An arginine projecting from a helix, with acidic residues close by, is the landmark of this site on a putative pterin-4-alpha-carbinolamine dehydratase from Gulosibacter. The binder is an antibody Fv. All structures and binding verdicts here come from computation, with no experiment behind them.

Target sequence: MARISTEEAQRAVPNWRVGEDGLEVDLKAKDFREAFDFLTKIAELAEAQQHHPDFNVRYNRIWLRVMSHDIQGLSDRDIRFAQAAETVIEESGLERS

Starting Fv: VH: EVQLVESGGGLVQPGGSLRLSCAASGYTFRLYIIHWVRQAPGKGLEWIGGIVPLEDATIFSPKFKGRFTISADTSKNTAYLQMNSLRAEDTAVYYCARAVSLSRIAYWGQGTLVTVSS VL: DIQMTQSPSSLSASVGDRVTITCRASSSELVKNVHWYQQKPGKAPKLLIYSISSLQSGVPSRFSGSRSGTDFTLTISSLQPEDFATYYCQQFHGSMTFGQGTKVEIK

The two are predicted to dock like this:
């Protein structure tokens, strides 16, 4: 799997925070149920792609991070996941925080 | 700068076939979905389908599955629309378009005209 | 199978008028997001508004988008001569669909 520069990654996922530690996004739902419903859809995405994010949820606040440990950096898998997750975010209507 | 250039349009008889090309430049081709969208003269926009070049995976509008196929060649930074069993109602301008996400289309080609007529 | 129904199909307005175009989704529970495009004759569509209300870079601030219930709205606050075009809404939920378009003509 080819390594992707942080500059390339940022262009491909302009709404995500891009760093050496991966691609990250922080989101805010209206309540816990909406946050959990969103994470359920993310879980389906992760299983379909066989690429799984780190996440943290505190009531209505969600943090996601995806990275490629096997190459010690960012790869096509991370971009693919983040782009598909963007569609889930758009469809769910969650705010960015 | 991101550029998408369609080619391969033209006049074709009913029942014929045609392959359209979408040559992409100015970005990392494999990382973005390419959509094909058509517009019949005087009509609205109609989505045909898209391809994720990284995964060689396609999604299609149910209307076009079976007659049309979409492919990509990452070594040439080119996507293709293969159209078979063409009919008069397939006469349209065909656009290729690159999404920023799966659905947000910020970059469109100029379009290529396909005319299906005897 | 999600349909996007635009209204009106065409309109005529004067420079300076406030113009409102509405796009209604056949399933309000599935369609949470809509994008808007402008198309001038002989040209490819141009993205104006994404994710209901976000203004695409380079698009004048007289364009805005909003949602009320099942209706998504594109508003041009003060119509300019260069706004003569056809406008399309678009959603994506499993598949992509566009509204049928609204042609805006300048009187």
């Amino acid at each position: 799997m080819a390594r992707i520069s942080t500059e390339e990654a940022q262009r491909a996922v302009p709404n995500w925070r891009v760093g050496e530690d991966g691609l990250e996004v922080d989101l805010k739902a209206k309540d816990f149920r909406e946050a959990f419903d969103f994470l359920t859809k993310i879980a389906e995405l992760a299983e379909a792609q066989q690429h799984h994010p780190d996440f943290n949820v505190r009531y209505n606040r969600i943090w996601l991070r995806v990275m490629s440990h096997d190459i010690q950096g960012l790869s096509d898998r991370d971009i693919r996941f983040a782009q598909a997750a963007e569609t889930v975010i758009e469809e769910s209507g969650l705010e960015r925080s | 700068e991101v550029q998408l250039v369609e080619s391969g349009g033209g006049l074709v008889q009913p029942g014929g076939s045609l392959r359209l090309s979408c040559a992409a430049s100015g970005y990392t081709f494999r990382l973005y979905i390419i959509h094909w969208v058509r517009q019949a003269p005087g009509k609205g926009l109609e989505w045909i389908g898209g391809i994720v070049p990284l995964e060689d995976a396609t999604i299609f509008s149910p209307k076009f599955k079976g007659r049309f196929t979409i492919s990509a060649d990452t070594s040439k930074n080119t996507a293709y629309l293969q159209m078979n069993s063409l009919r008069a109602e397939d006469t349209a301008v065909y656009y290729c378009a690159r999404a920023v996400s799966l659905s947000r289309i910020a970059y469109w080609g100029q379009g290529t005209l396909v005319t299906v007529s005897s | 199978d999600i349909q996007m129904t635009q209204s009106p199909s065409s309109l005529s307005a004067s420079v300076g008028d406030r113009v409102t175009i509405t796009c209604r989704a056949s399933s309000s529970e599935l369609v949470k997001n809509v994008h808007w495009y402008q198309q001038k004759p002989g040209k490819a569509p141009k993205l104006l508004i994404y994710s209901i209300s976000s203004l695409q870079s380079g698009v004048p601030s007289r364009f805005s988008g909003s949602r009320s219930g099942t209706d998504f709205t594109l508003t041009i606050s003060s119509l300019q001569p260069e706004d003569f075009a056809t406008y399309y809404c678009q959603q994506f939920h499993g598949s992509m669909t566009f509204g049928q378009g609204t042609k805006v003509e300048i009187k």

Numbering runs sequentially along each chain. That arginine, target Arg80, faces heavy CDR-H2. CDR-H1 lies against target Ile4, Ala12 and Asp76, while CDR-H3 and the light chain reach target Glu90 and Glu91. Each mutant is compared with the baseline, the best design so far.

## Heavy p.Tyr32Phe

With p.Tyr32Phe in CDR-H1, computed binding goes down. The tyrosine rests on target Ala12 and hydrogen-bonds to the backbone of Arg11 and Ala12. Phenylalanine lacks the hydroxyl, which may matter in this loop arrangement, but the mutant cannot be placed reliably.

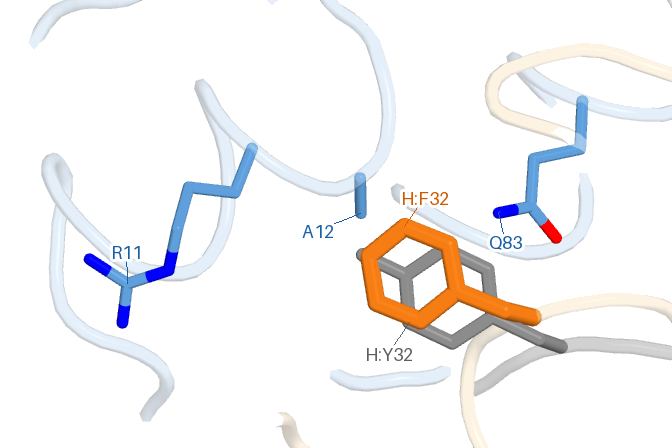
Heavy p.Tyr32Phe near target Arg11, Ala12 and Gln83, with the old side chain gray, the new one orange and target residues blue. These views use one predicted model apiece and draw its polar contacts as dashes; the text follows the consensus of the predictions, so the two can differ.

## Heavy p.Leu31Tyr

Next door, p.Leu31Tyr lowers computed binding. Leucine nestles against target Ile4 and Ile79, and its backbone hydrogen-bonds to Gln83. The mutant's position is uncertain; a rigid, larger ring plausibly fits this nonpolar patch poorly.

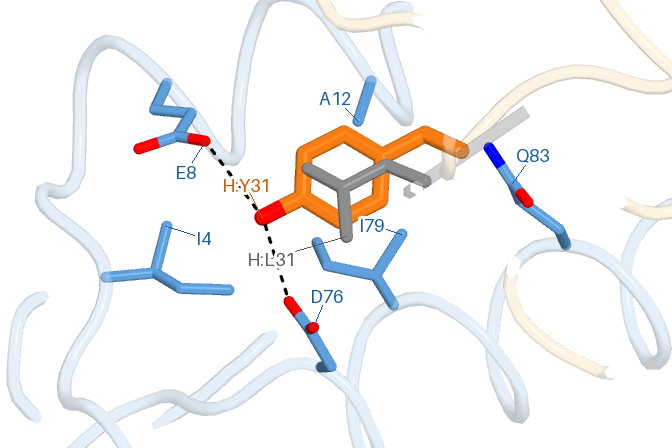
Heavy p.Leu31Tyr with target Ile4, Ile79 and Gln83.

## Heavy p.Ser101Gln

Computed binding holds level with p.Ser101Gln in CDR-H3. Serine only grazes target Glu86 and Glu90, whereas glutamine reaches Pro14, Asn15 and Glu86, hydrogen-bonding to the last. Losses elsewhere may cancel this: heavy Leu31 leaves target Ile4, and heavy Ser103 and light Asn33 lose hydrogen bonds to target Glu90. Serine stays.

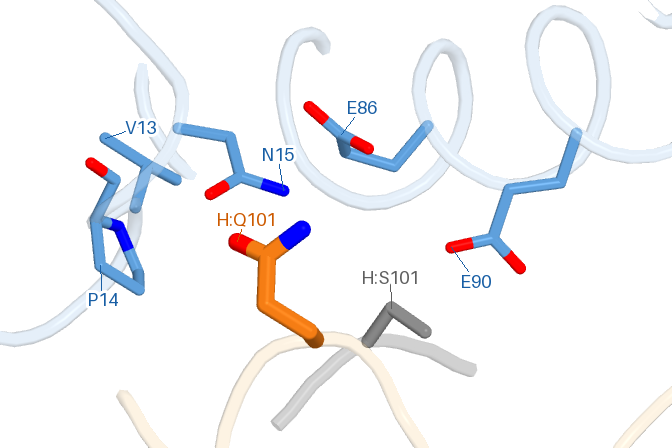
Heavy p.Ser101Gln with target Pro14, Asn15, Glu86 and Glu90.

## Heavy p.Leu54Lys

The CDR-H2 mutation p.Leu54Lys sends computed binding down. Leucine lies against target Asp76 and Arg80. No dependable pose emerges with lysine, whose positive charge may be unwelcome beside that arginine.

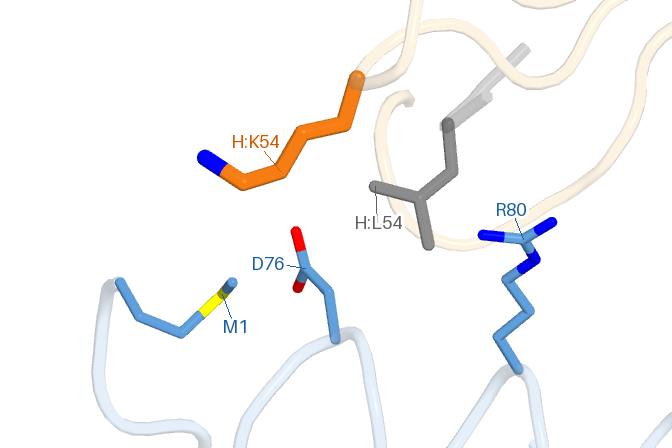
Heavy p.Leu54Lys with target Asp76 and Arg80.

## Heavy p.Arg104Gln

For p.Arg104Gln in CDR-H3, computed binding drops. The arginine merely brushes target Asn15, and the mutant has no trustworthy pose, so contacts explain little. A positive charge may help near this acidic stretch of the target.

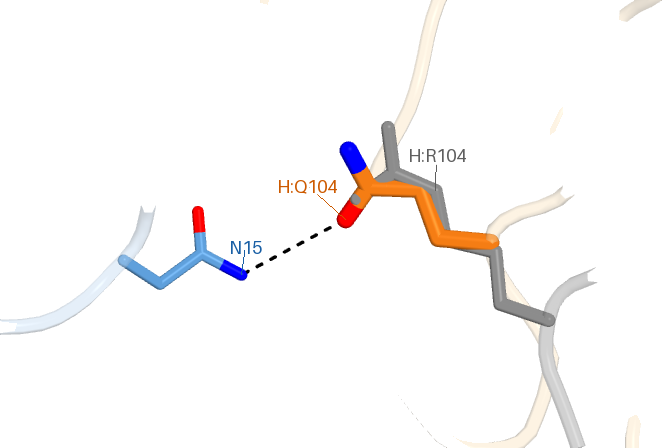
Heavy p.Arg104Gln with target Asn15.

## Heavy p.Arg30Ser

Computed binding goes down when CDR-H1 carries p.Arg30Ser. Arginine leans on target Asp76 and forms a salt bridge with it. Short, neutral serine cannot supply that pairing, and the complex becomes uncertain.

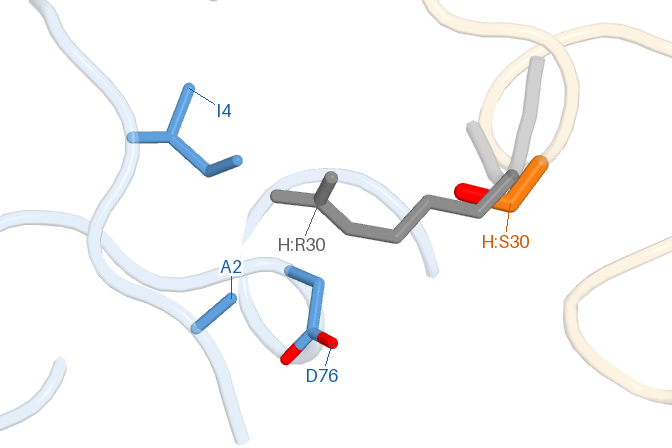
Heavy p.Arg30Ser with target Ile4 and Asp76.

## Heavy p.Tyr32Asn

With p.Tyr32Asn in CDR-H1, computed binding goes up sharply. Asparagine gives up tyrosine's contacts with target Arg11 and Ala12 and only skims Gln83. Other heavy residues move in: Ile33 meets target Gln83, Leu54 meets target Ile79, and Arg98 hydrogen-bonds to the target Arg11 backbone, although Ser103 loses its bond to target Glu90.

The gain seems to come from the surrounding loops settling differently. This mutant becomes the baseline.

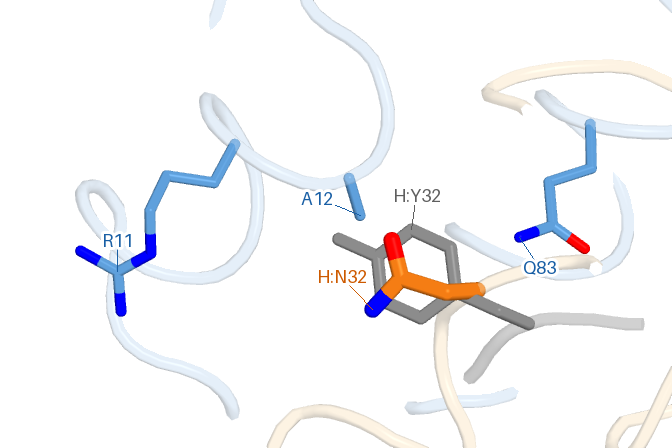
Heavy p.Tyr32Asn with target Arg11, Ala12 and Gln83.

## Heavy p.Glu55Ile

In CDR-H2, p.Glu55Ile brings computed binding down steeply. Glutamate lies along target Arg80, forms a salt bridge with it and hydrogen-bonds to Gln49. Isoleucine can make neither polar interaction, a likely reason the mutant finds no convincing pose.

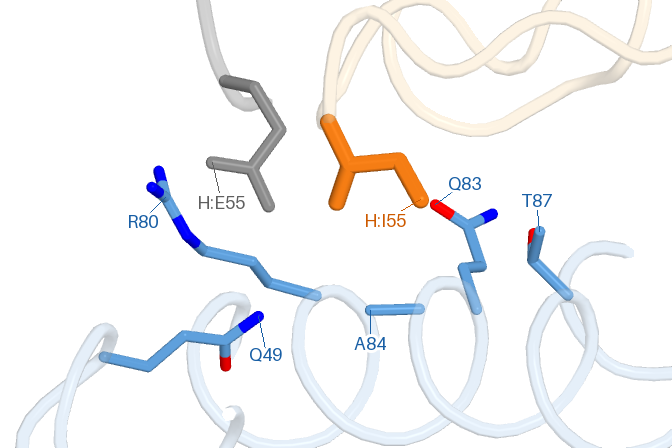
Heavy p.Glu55Ile with target Gln49 and Arg80.

## Heavy p.Ser101Asp

Computed binding falls a long way with p.Ser101Asp in CDR-H3. In this baseline, serine touches target Glu86 and hydrogen-bonds to Glu90. The mutant cannot be placed with confidence. Since the larger, neutral glutamine is tolerated in the starting design, repulsion between acids is a likelier cause than size.

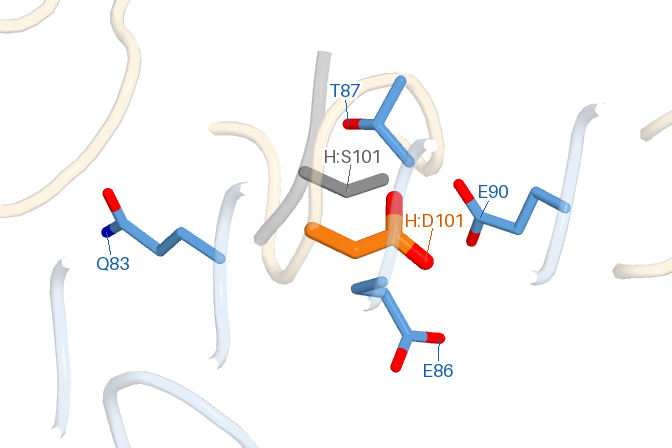
Heavy p.Ser101Asp, laid onto the earlier design's pose, with target Glu86 and Glu90.

## Heavy p.Arg30Leu

Under p.Arg30Leu in CDR-H1, computed binding goes far down. The salt bridge to target Asp76 disappears, and leucine hardly reaches that residue. A new bridge from heavy Arg104 to target Glu86 does not compensate. Together with the serine mutant, this suggests position 30 needs its positive charge.

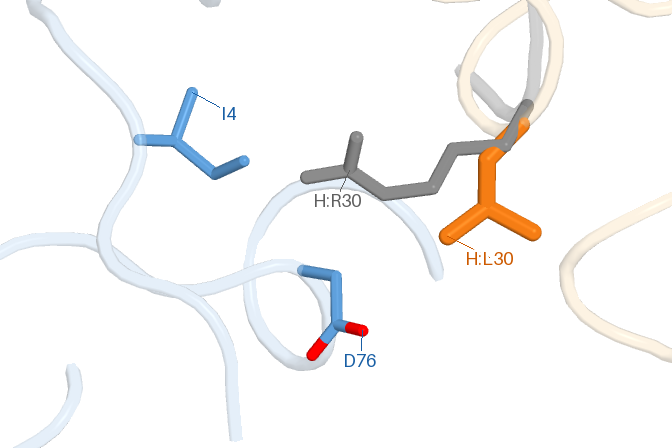
Heavy p.Arg30Leu with target Ile4 and Asp76.

## Light p.Leu30Lys

The CDR-L1 mutation p.Leu30Lys leaves computed binding essentially unchanged. Both side chains make only glancing contact with target Glu91. A nearby opposite charge apparently adds little without a real pairing, and leucine stays.

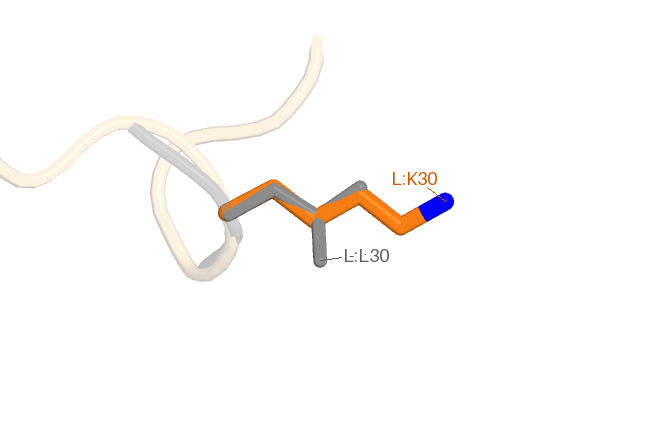
Close-up of light p.Leu30Lys, with no target residue near enough to draw.

## Heavy p.Leu102Ile

Computed binding declines with p.Leu102Ile in CDR-H3. Both residues rest on target Thr87, but only leucine makes a backbone hydrogen bond to it. Heavy Ile33 also leaves target Gln83, heavy Glu55 loses target Gln49, and heavy Ser103 trades packing for a hydrogen bond at target Glu90. Isoleucine's branch near the backbone may shift the loop.

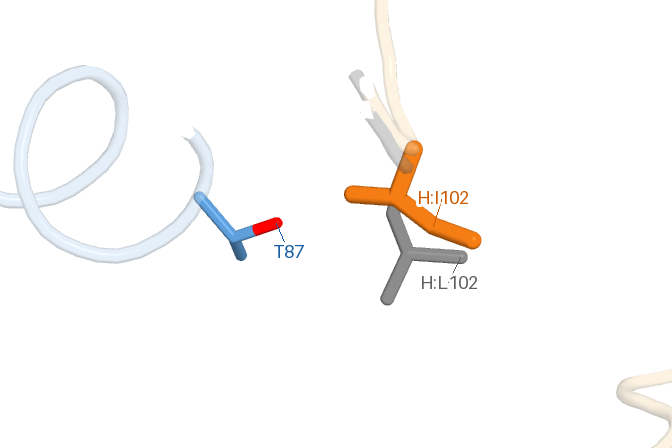
Heavy p.Leu102Ile with target Thr87.

## Heavy p.Pro53Leu

With p.Pro53Leu in CDR-H2, computed binding rises. Neither residue keeps steady contact with the target. The gains lie in CDR-H1, where the heavy Gly26 backbone hydrogen-bonds to target Arg11, and heavy Tyr27 lies against that arginine and bonds to the target Glu8 backbone. Replacing rigid proline may let the neighbouring loops adjust. Leu53 joins the baseline.

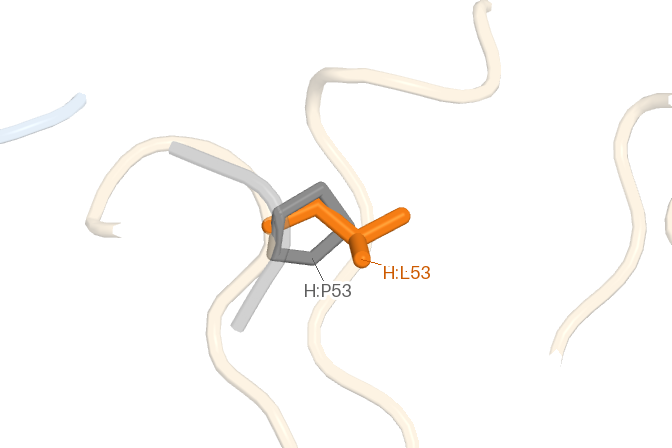
Close-up of heavy p.Pro53Leu, with no target residue in drawing range.

## Light p.Ser95Thr

Computed binding stays about the same for p.Ser95Thr in CDR-L3. Neither residue engages the target consistently, so the added methyl group has no evident partner. Serine is kept.

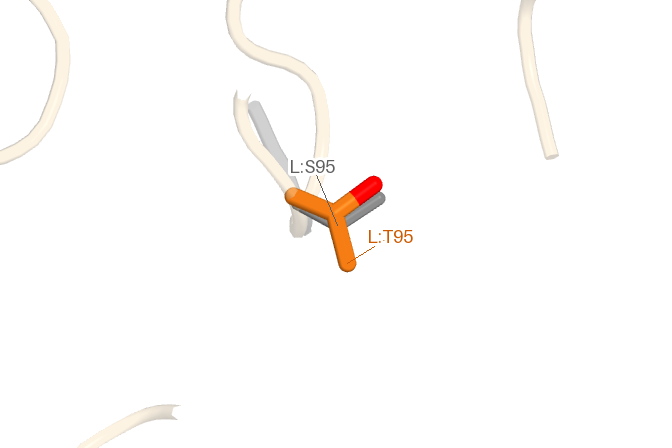
Close-up of light p.Ser95Thr, with no target residue close enough to show.

## Heavy p.Gly26Asp

At the start of CDR-H1, p.Gly26Asp takes computed binding down. Glycine's backbone hydrogen bond to target Arg11 gives way to a faint contact, despite aspartate's complementary charge. Heavy Tyr27 also loses its hold on target Glu8 and Ala12. The loop may rely on a backbone shape that glycine adopts more easily.

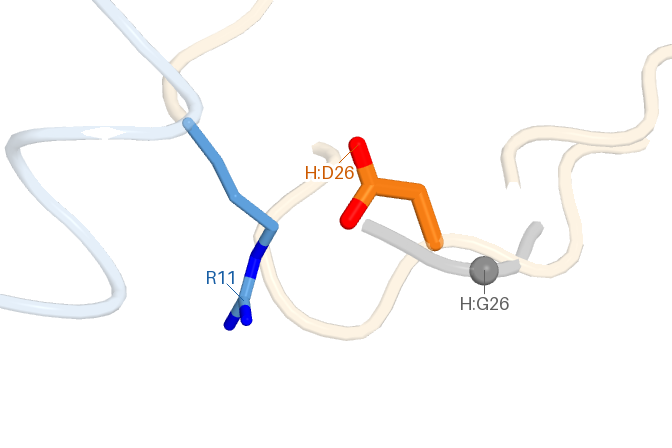
Heavy p.Gly26Asp with target Arg11.

## Light p.Tyr50Trp

The framework mutation p.Tyr50Trp makes no clear difference to computed binding. Tyrosine touches and hydrogen-bonds to target Asn15. Tryptophan loses the bond but spreads across Asn15 and Arg96, while light Lys32 reaches target Gly93. The exchange looks even, and tyrosine remains.

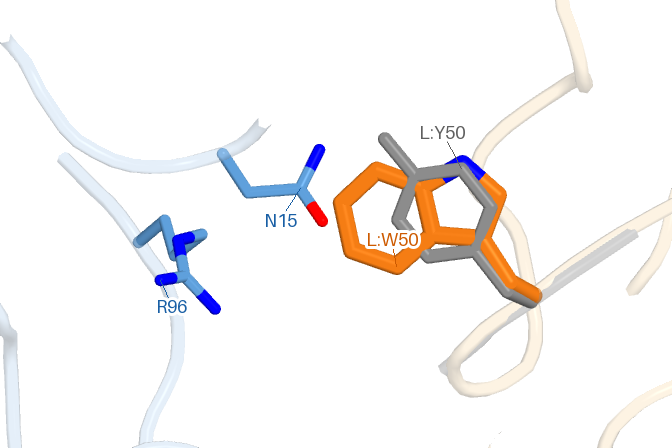
Light p.Tyr50Trp with target Asn15 and Arg96.

## Heavy p.Asn32Phe

Computed binding goes up with p.Asn32Phe in CDR-H1. Asparagine has no lasting target contact in this baseline, whereas phenylalanine settles onto target Arg11 and Ala12. Heavy Val100 gains target Ala12 and light Lys32 gains target Gly93, while heavy Gly26 and Tyr27 release target Arg11 and Glu8.

This mutant becomes the baseline. It differs from the unsuccessful p.Tyr32Phe mutant only by heavy Leu53, which suggests that the ring's value depends on how the neighbouring loop sits.

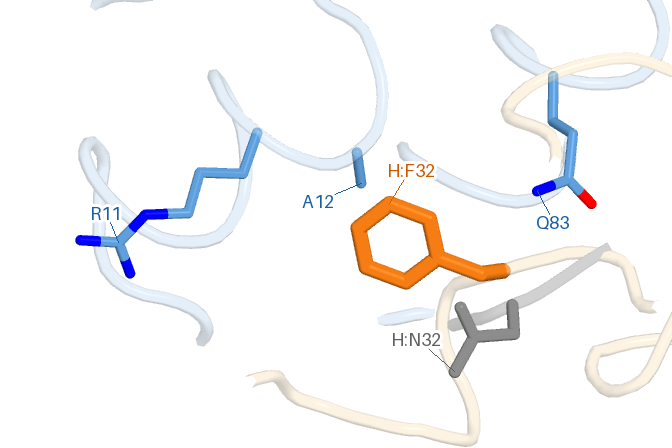
Heavy p.Asn32Phe with target Arg11, Ala12 and Gln83.

## Heavy p.Leu31Arg

With p.Leu31Arg in CDR-H1, computed binding goes down heavily. Arginine retains leucine's contacts with target Ile4, Ala12, Ile79 and Gln83, adding salt bridges to Glu8 and Asp76. Heavy Tyr27 gains target Arg11, but heavy Thr28, Phe32 and Val100 lose contacts with target Glu8, Arg11 and Ala12, respectively. As with tyrosine, a larger, more polar residue seems ill suited to this patch, even with charged partners available.

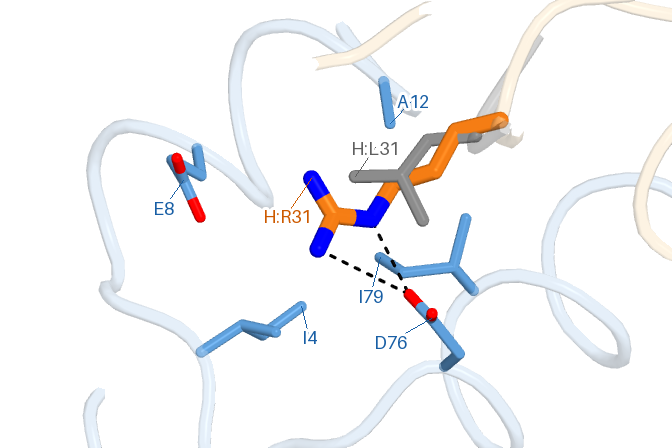
Heavy p.Leu31Arg with target Ile4, Glu8, Ala12, Asp76 and Ile79.

## What this target wants

The best design carries heavy p.Tyr32Phe and p.Pro53Leu. Its modelled interface is confident, and its computed binding is far above that of the starting Fv.

Final Fv: VH: EVQLVESGGGLVQPGGSLRLSCAASGYTFRLFIIHWVRQAPGKGLEWIGGIVLLEDATIFSPKFKGRFTISADTSKNTAYLQMNSLRAEDTAVYYCARAVSLSRIAYWGQGTLVTVSS VL: DIQMTQSPSSLSASVGDRVTITCRASSSELVKNVHWYQQKPGKAPKLLIYSISSLQSGVPSRFSGSRSGTDFTLTISSLQPEDFATYYCQQFHGSMTFGQGTKVEIK

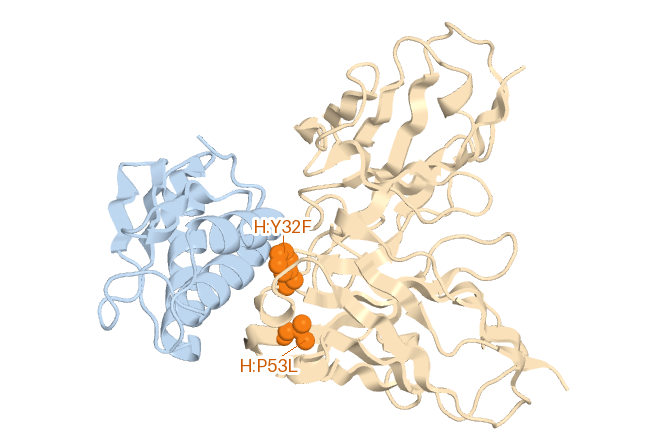
The final complex, with the target pale blue, the binder pale orange and side chains that differ from the start as orange spheres.

The predictions favor a nonpolar centre bordered by matched charges. In the heavy chain, Leu31 covers target Ile4, Ala12 and Ile79, and Leu54 spans target Asp76, Ile79 and Arg80. Heavy Phe32 suits target Arg11 and Ala12 when accompanied by Leu53. Around them, heavy Arg30 pairs with target Asp76, and heavy Glu55 meets target Arg80 and Gln49.

Along the acidic stretch, they favor neutral, polar Ser101 and positive Arg104 in the heavy chain, both reaching target Glu90, with heavy Leu102 holding its backbone bond to target Thr87. The light chain borders target Glu90 and Glu91, though none of the light mutations tried shifts computed binding appreciably.

In the heavy chain, the predictions argue against bulk or charge at 31, lysine at 54, aspartate at 26 or 101, isoleucine at 102, and removing the charge at 30, 55 or 104. They reward an added contact only when the surrounding loops also fit well.